The target was an LLM class flavin-dependent oxidoreductase from Eubacteriales, possibly just one domain of it.

Target sequence: MKRANARNYGHEVKGYIIANGITLTCMAAQLAEKYGWSRCMQNLSGKLRRGTFSYTEAVEIADILGYDIVWKKRKC

Starting design, a 70-residue minibinder: MEVVFRLEVNGNEIEVKTRSDNIQDLLRAFPQFVDLVDDARDDDDDDDDDIDVIIDKQFESFLRRIRASS

The two are predicted to dock like this:
């Protein structure tokens, strides 16, 4: 059921963009320049709202923000 | 300093108003506003792209205000 997963990781990524003081318009422009994304801000905002971005796209966003994505192995 | 973020979504008026001398309190108000707006809108709504533009412009205005006051 889609409702059970309404809190997707797009909300978390949008939170990191906001925390770094970057508009989605500026973010979309930088993604377009470095990684060939659409310059249309609505393309980015739609992906974040729906959570429809790939892992690769998440890494590209993180790179522009200056983050590394780290996998932590859980203990039992 | 007082900041107000306001938007009407699906007949619901969403408003976050914060008054503080601490810039970090003011910065935290915007994620709260975004969360409330996201909760009020429908993922299937045709207006969602327009709402995203409005939110982004409000954020830009807010950032300029904070930067001018620091």

All structures were models, and every judgment that binding rose, fell or held was computed rather than measured.

The binder started with two helices against the target. On helix 1, F30 and P31 rested on target I18, D35 hydrogen-bonded to H11, and D38 formed a salt bridge with K14. On helix 2, D48, D49 and D52 paired with target R49, V53 lay against M41 and Q42, and D56 hydrogen-bonded to the L24–T25 stretch. Farther along, F59 covered target I18 and G21–T23, while L63 and R67 met G21.

## Round 1: V53->R

The V53->R change seemed to hurt predicted binding. Valine on helix 2 had packed against target M41 and Q42, whereas arginine only grazed M41, and binder D49 lost its salt bridge to target R49. A long, positive side chain probably suited this patch poorly. Valine stayed.

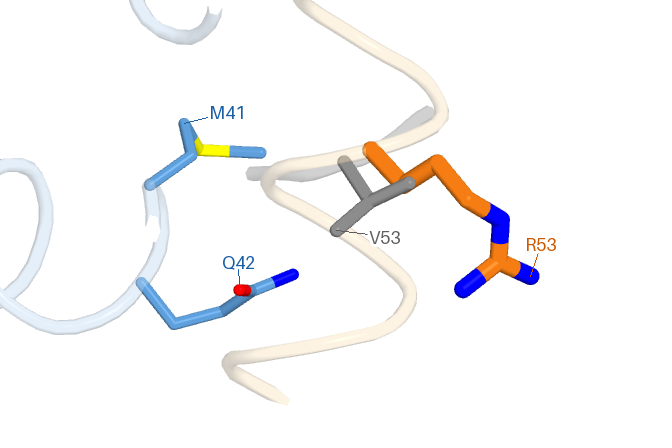
V53->R beside target M41 and Q42, with the old side chain gray, the new one orange and target residues blue. The close-ups each come from a single predicted structure, whose polar contacts are dashed; the text follows the consensus of the predictions, so the two can differ.

## Round 2: R41->H

Relative to the running best, R41->H made the modelled interaction much weaker. The loop arginine had leaned on target R49, despite lying near the positive charges of R49 and K14. Histidine should have eased that repulsion, yet no reliable pose emerged. Arginine's reach may have mattered, and it was retained.

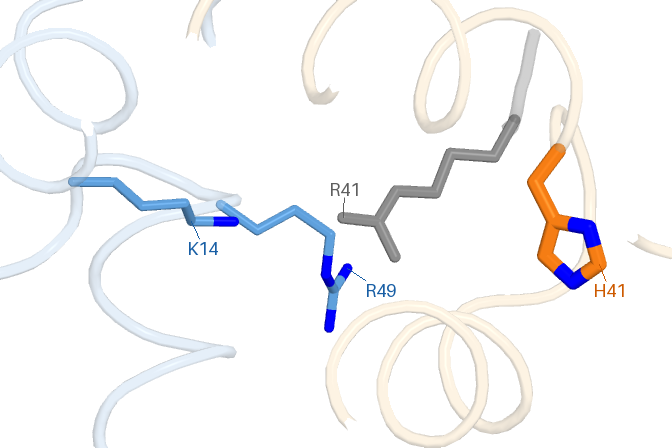
R41->H near target K14 and R49.

## Round 3: D35->E + L63->F + R67->Y

Carrying D35->E + L63->F + R67->Y, the binder was predicted to attach far less firmly. D35 had hydrogen-bonded to target H11, L63 had packed on G21, and R67 had bonded to G21's backbone. With all three altered, the model could not place the binder confidently. No single cause was separable, and the set was dropped.

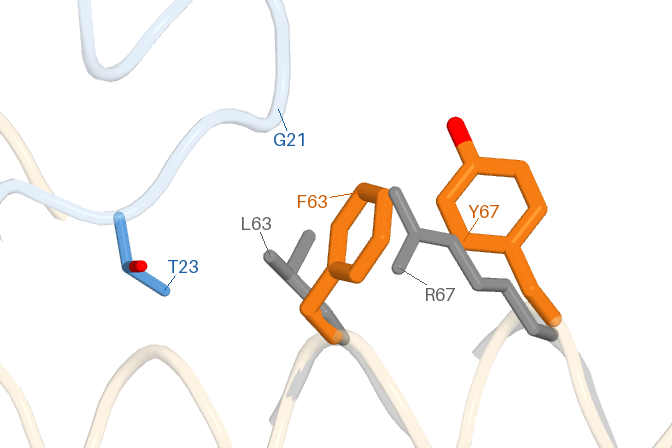
L63->F and R67->Y near target G21 and T23.

## Round 4: D48->K + D56->E + F59->Y

For D48->K + D56->E + F59->Y, computed binding worsened sharply. The set reversed a charge facing target R49, lengthened the acid bonded to L24 and T25, and added a hydroxyl to the ring over I18. Any of these helix 2 changes could have left the pose unresolved. None was kept.

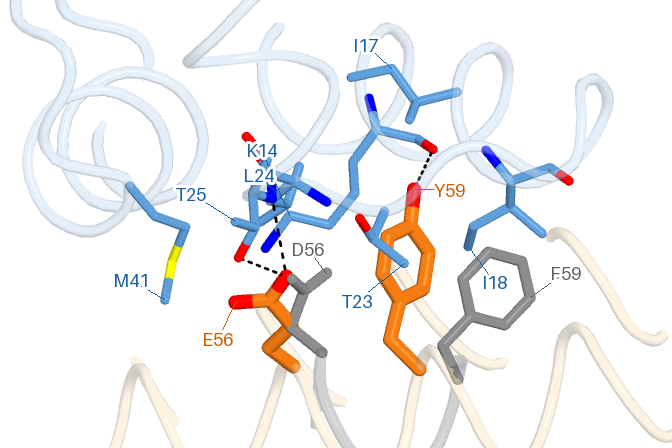
F59->Y and D56->E among target residues including I18, T23, L24 and T25.

## Round 5: V34->A + D48->G + I51->V

Grafting V34->A + D48->G + I51->V onto the running best greatly loosened its predicted grip, leaving no dependable pose. V34 had brushed target K14 and I18, D48 had paired with R49, and I51 had no stable target contact. Trimming all three may have unsettled the binder's helices, and the set was discarded.

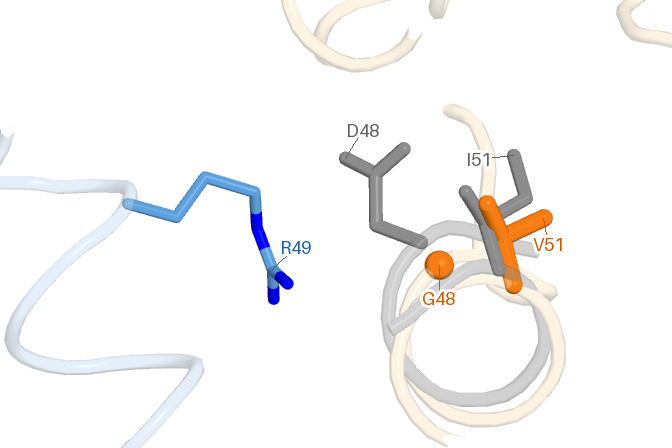
D48->G and I51->V near target R49.

## Round 6: D38->E

With D38->E, predicted binding stayed about where it was. The longer acid on helix 1 gave up the salt bridge to target K14 and packed against R49, suggesting that this bridge was dispensable or compensated. Aspartate remained.

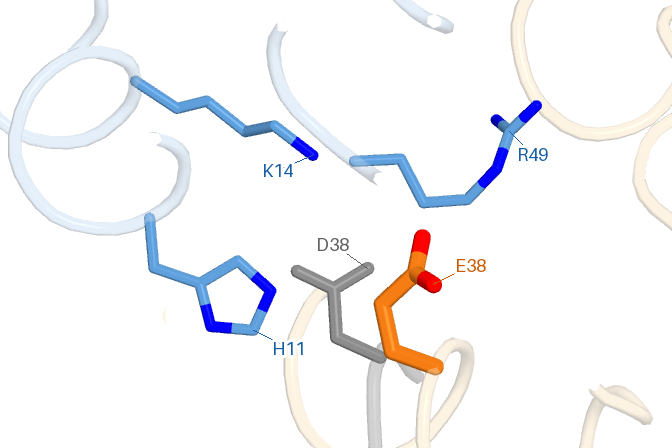
D38->E near target H11, K14 and R49.

## Round 7: D56->L

The D56->L change seemed to hurt badly in the model, which found no trustworthy pose. Aspartate had hydrogen-bonded to target T25 and the backbone of L24 and T25. Leucine is similar in shape but cannot accept hydrogen bonds, so this polar anchor was probably important. Aspartate stayed.

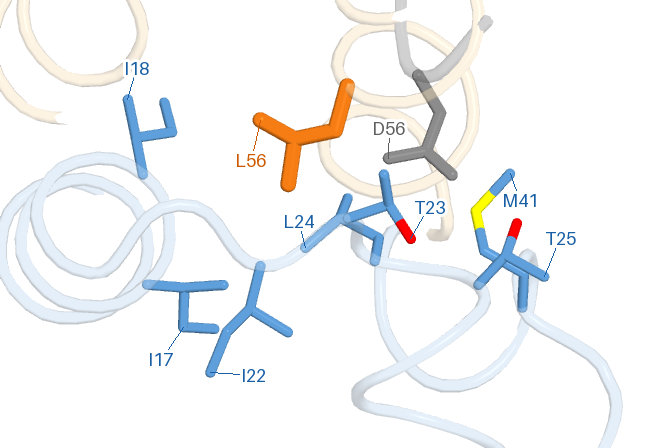
D56->L, laid onto the earlier design's pose, beside target T23, L24 and T25.

## Round 8: V34->L + F59->N

Relative to the running best, V34->L + F59->N made the predicted interaction far weaker, and the pose became uncertain. Leucine added bulk near target K14 and I18, while asparagine removed the ring covering I18 and G21–T23. Either crowding or lost packing could have been responsible. Both were dropped.

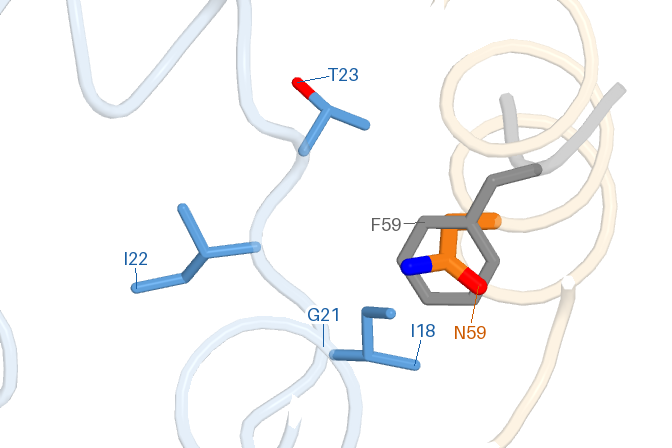
F59->N beside target I18, G21, I22 and T23.

## Round 9: D49->Y + V53->A + F59->L

Carrying D49->Y + V53->A + F59->L, the binder was expected to attach less firmly. Tyrosine kept contact with target Q42 but lost the R49 salt bridge, alanine scarcely reached M41, and leucine held only I18 and T23. Binder R67 also released G21. Helix 2's hold had thinned throughout, and the set was not kept.

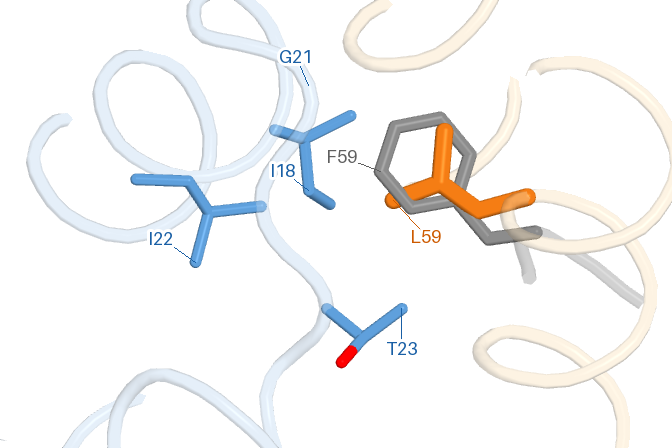
F59->L against target I18 and G21–T23.

## Round 10: D42->Y + D43->Y

For D42->Y + D43->Y, computed binding improved. D43 had only skimmed target R49, while Y43 packed on R3. Position 42 made no lasting contact before or after. The new packing or the loop's reduced acidity may have helped, and the pair entered the running best.

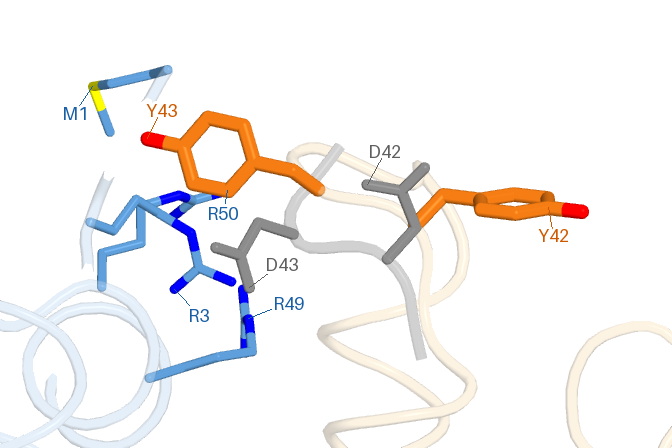
D43->Y and D42->Y near target M1, R3, R49 and R50.

## Round 11: F59->H

Grafting F59->H onto the running best improved its predicted grip. The smaller, more polar ring kept target I18 and T23 but left G21 and I22. Binder V34 shifted from K14 to I18, D38 lost a hydrogen bond to H11, and R41 stopped packing on R49. These contacts did not readily explain the gain. H59 was carried forward.

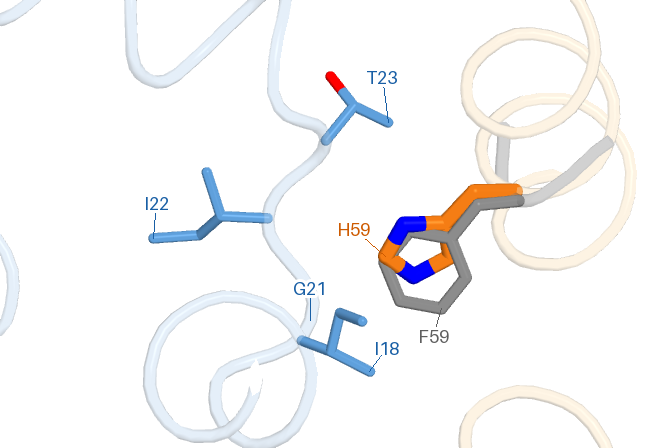
F59->H against target I18 and G21–T23.

## Round 12: D38->Y

With D38->Y, modelled binding got much worse. Aspartate had packed on target H11 and paired with K14, which tyrosine hardly reached. Since glutamate had lost the same bridge harmlessly, the ring's bulk or lack of charge was the likelier problem. Aspartate stayed.

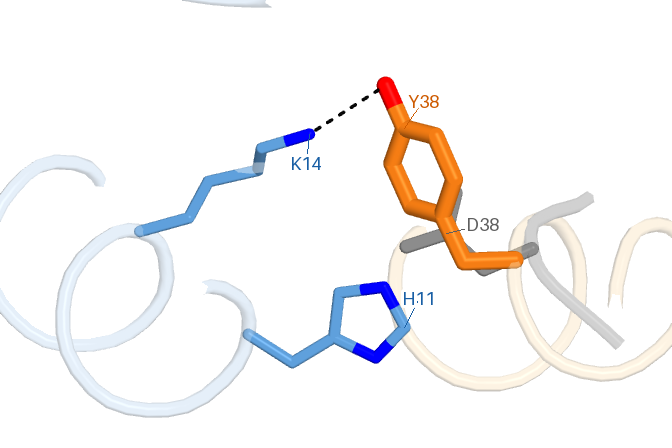
D38->Y beside target H11 and K14.

## Round 13: D45->E + D48->G + V53->Q

The D45->E + D48->G + V53->Q changes seemed to help predicted binding. G48 replaced a salt bridge to target R49 with a backbone hydrogen bond, Q53 kept M41 but not Q42, and loop position 45 still made no stable contact. Binder V34 regained K14, while R67 released G21. All three were adopted without individual credit, though D48->G alone now looked an unlikely explanation for round 5.

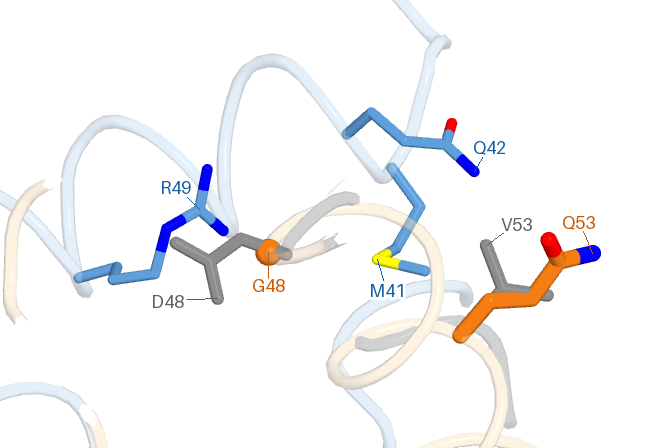
V53->Q and D48->G near target M41, Q42 and R49.

## Round 14: D38->P + R41->Q

Relative to the running best, D38->P + R41->Q made the computed interaction much weaker, with no convincing pose. Proline removed the acid paired with target K14 and may have distorted helix 1. Glutamine removed the positive charge near K14 and R49, but any relief was insufficient. Neither was kept.

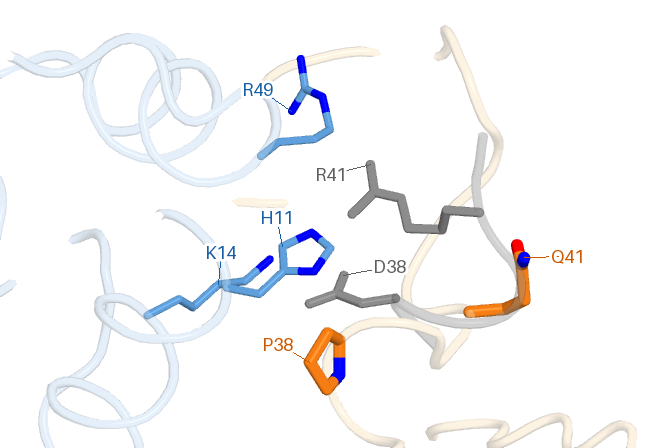
D38->P and R41->Q, laid onto the earlier design's pose, near target H11, K14 and R49.

## Round 15: P31->F

Carrying P31->F, the binder was predicted to attach far less firmly. Proline had rested on target I18, while phenylalanine also reached H11 and G15. Binder D35 gained contact with H11, but D38 lost it and V34 left K14. The large ring may have shifted helix 1 unfavorably despite its broader reach. Proline remained.

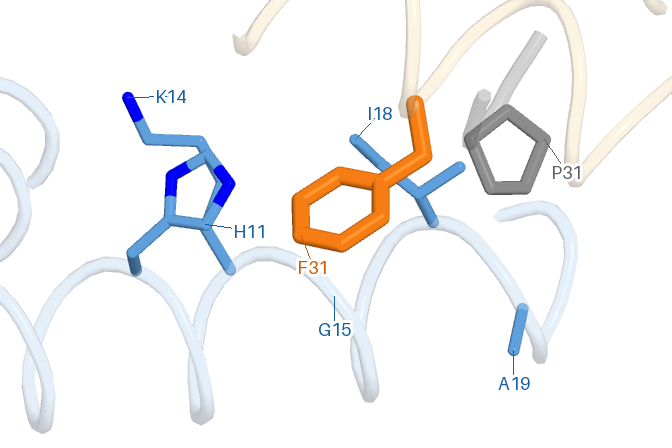
P31->F among target H11, K14, G15, I18 and A19.

## Round 16: Y42->W + D56->Y

For Y42->W + D56->Y, predicted binding worsened greatly, and no reliable pose was found. Y42 had no consistent target contact, whereas D56 had bonded to target L24 and T25. Round 7 made D56->Y the stronger suspect, although tryptophan was not tested alone. Both were discarded.

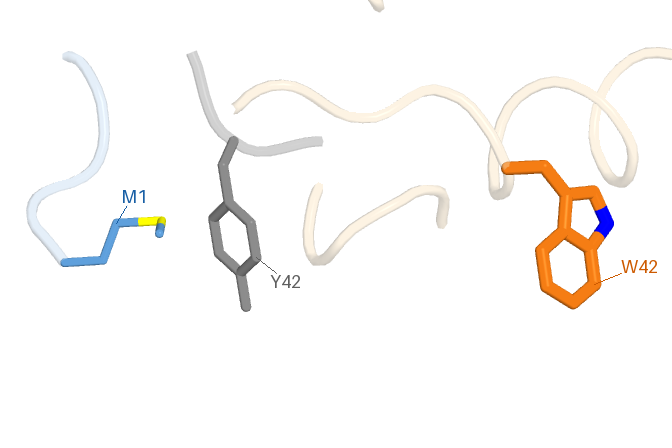
Y42->W, laid onto the earlier design's pose, near target M1.

## Round 17: V4->T + Y43->G + S70->Q

Grafting V4->T + Y43->G + S70->Q onto the running best improved its modelled grip. Position 43 stopped packing on target R3 and hydrogen-bonded to R49 through its backbone, while G48 lost its equivalent bond. Neither strand position 4 nor terminal position 70 made steady target contact. Glycine's flexibility may have helped, but it was not isolated. All three were kept.

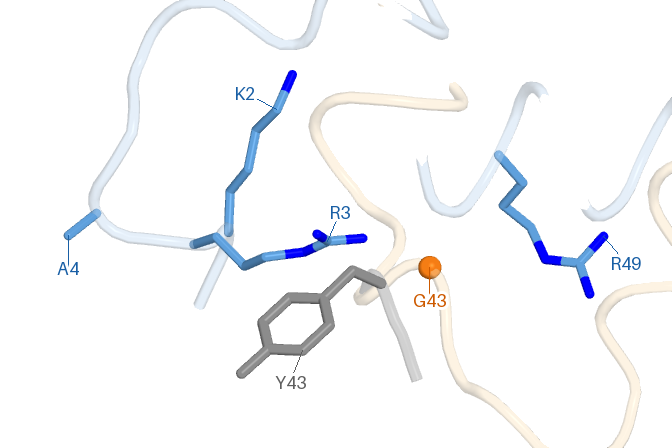
Y43->G near target K2, R3, A4 and R49.

## The final design

Round 17 gave the best design overall, with a confidently modelled interface and predicted binding far above the start. It carried V4->T + D42->Y + D43->G + D45->E + D48->G + V53->Q + F59->H + S70->Q, with Y42 now resting on target M1.

Final sequence: MEVTFRLEVNGNEIEVKTRSDNIQDLLRAFPQFVDLVDDARYGDEDDGDDIDQIIDKQHESFLRRIRASQ

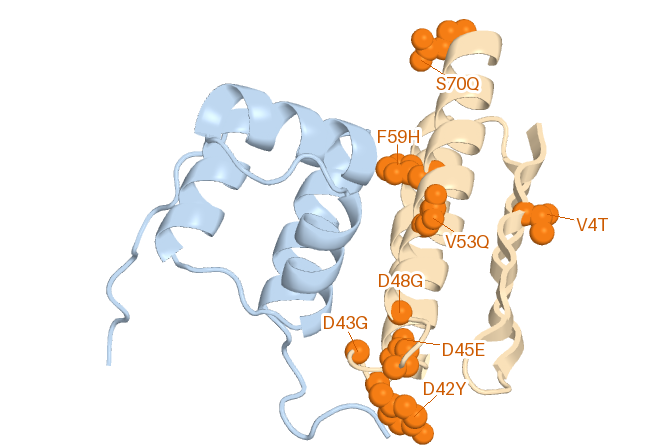
The final complex, with the target pale blue, the binder pale orange and side chains that differ from the start as orange spheres.

The predictions favored aspartate at binder position 56, hydrogen-bonded to target L24 and T25. Every design that replaced it lost its pose. Target R49 was met by acidic D49 and D52 and the backbone of G43, with D52 also bonding to S45. An acid at 48 was unnecessary.

Target I18 was covered by binder F30, P31, V34 and H59, with histidine preferred to phenylalanine at 59, while L63 rested on G21. Position 38, near target H11 and K14, accepted either acid. Position 53, against M41, accommodated neutral valine or glutamine.

The predictions argued against leucine at 56, phenylalanine at 31, tyrosine at 38 and arginine at 53. They also favored keeping R41 despite its positive neighbors on the target.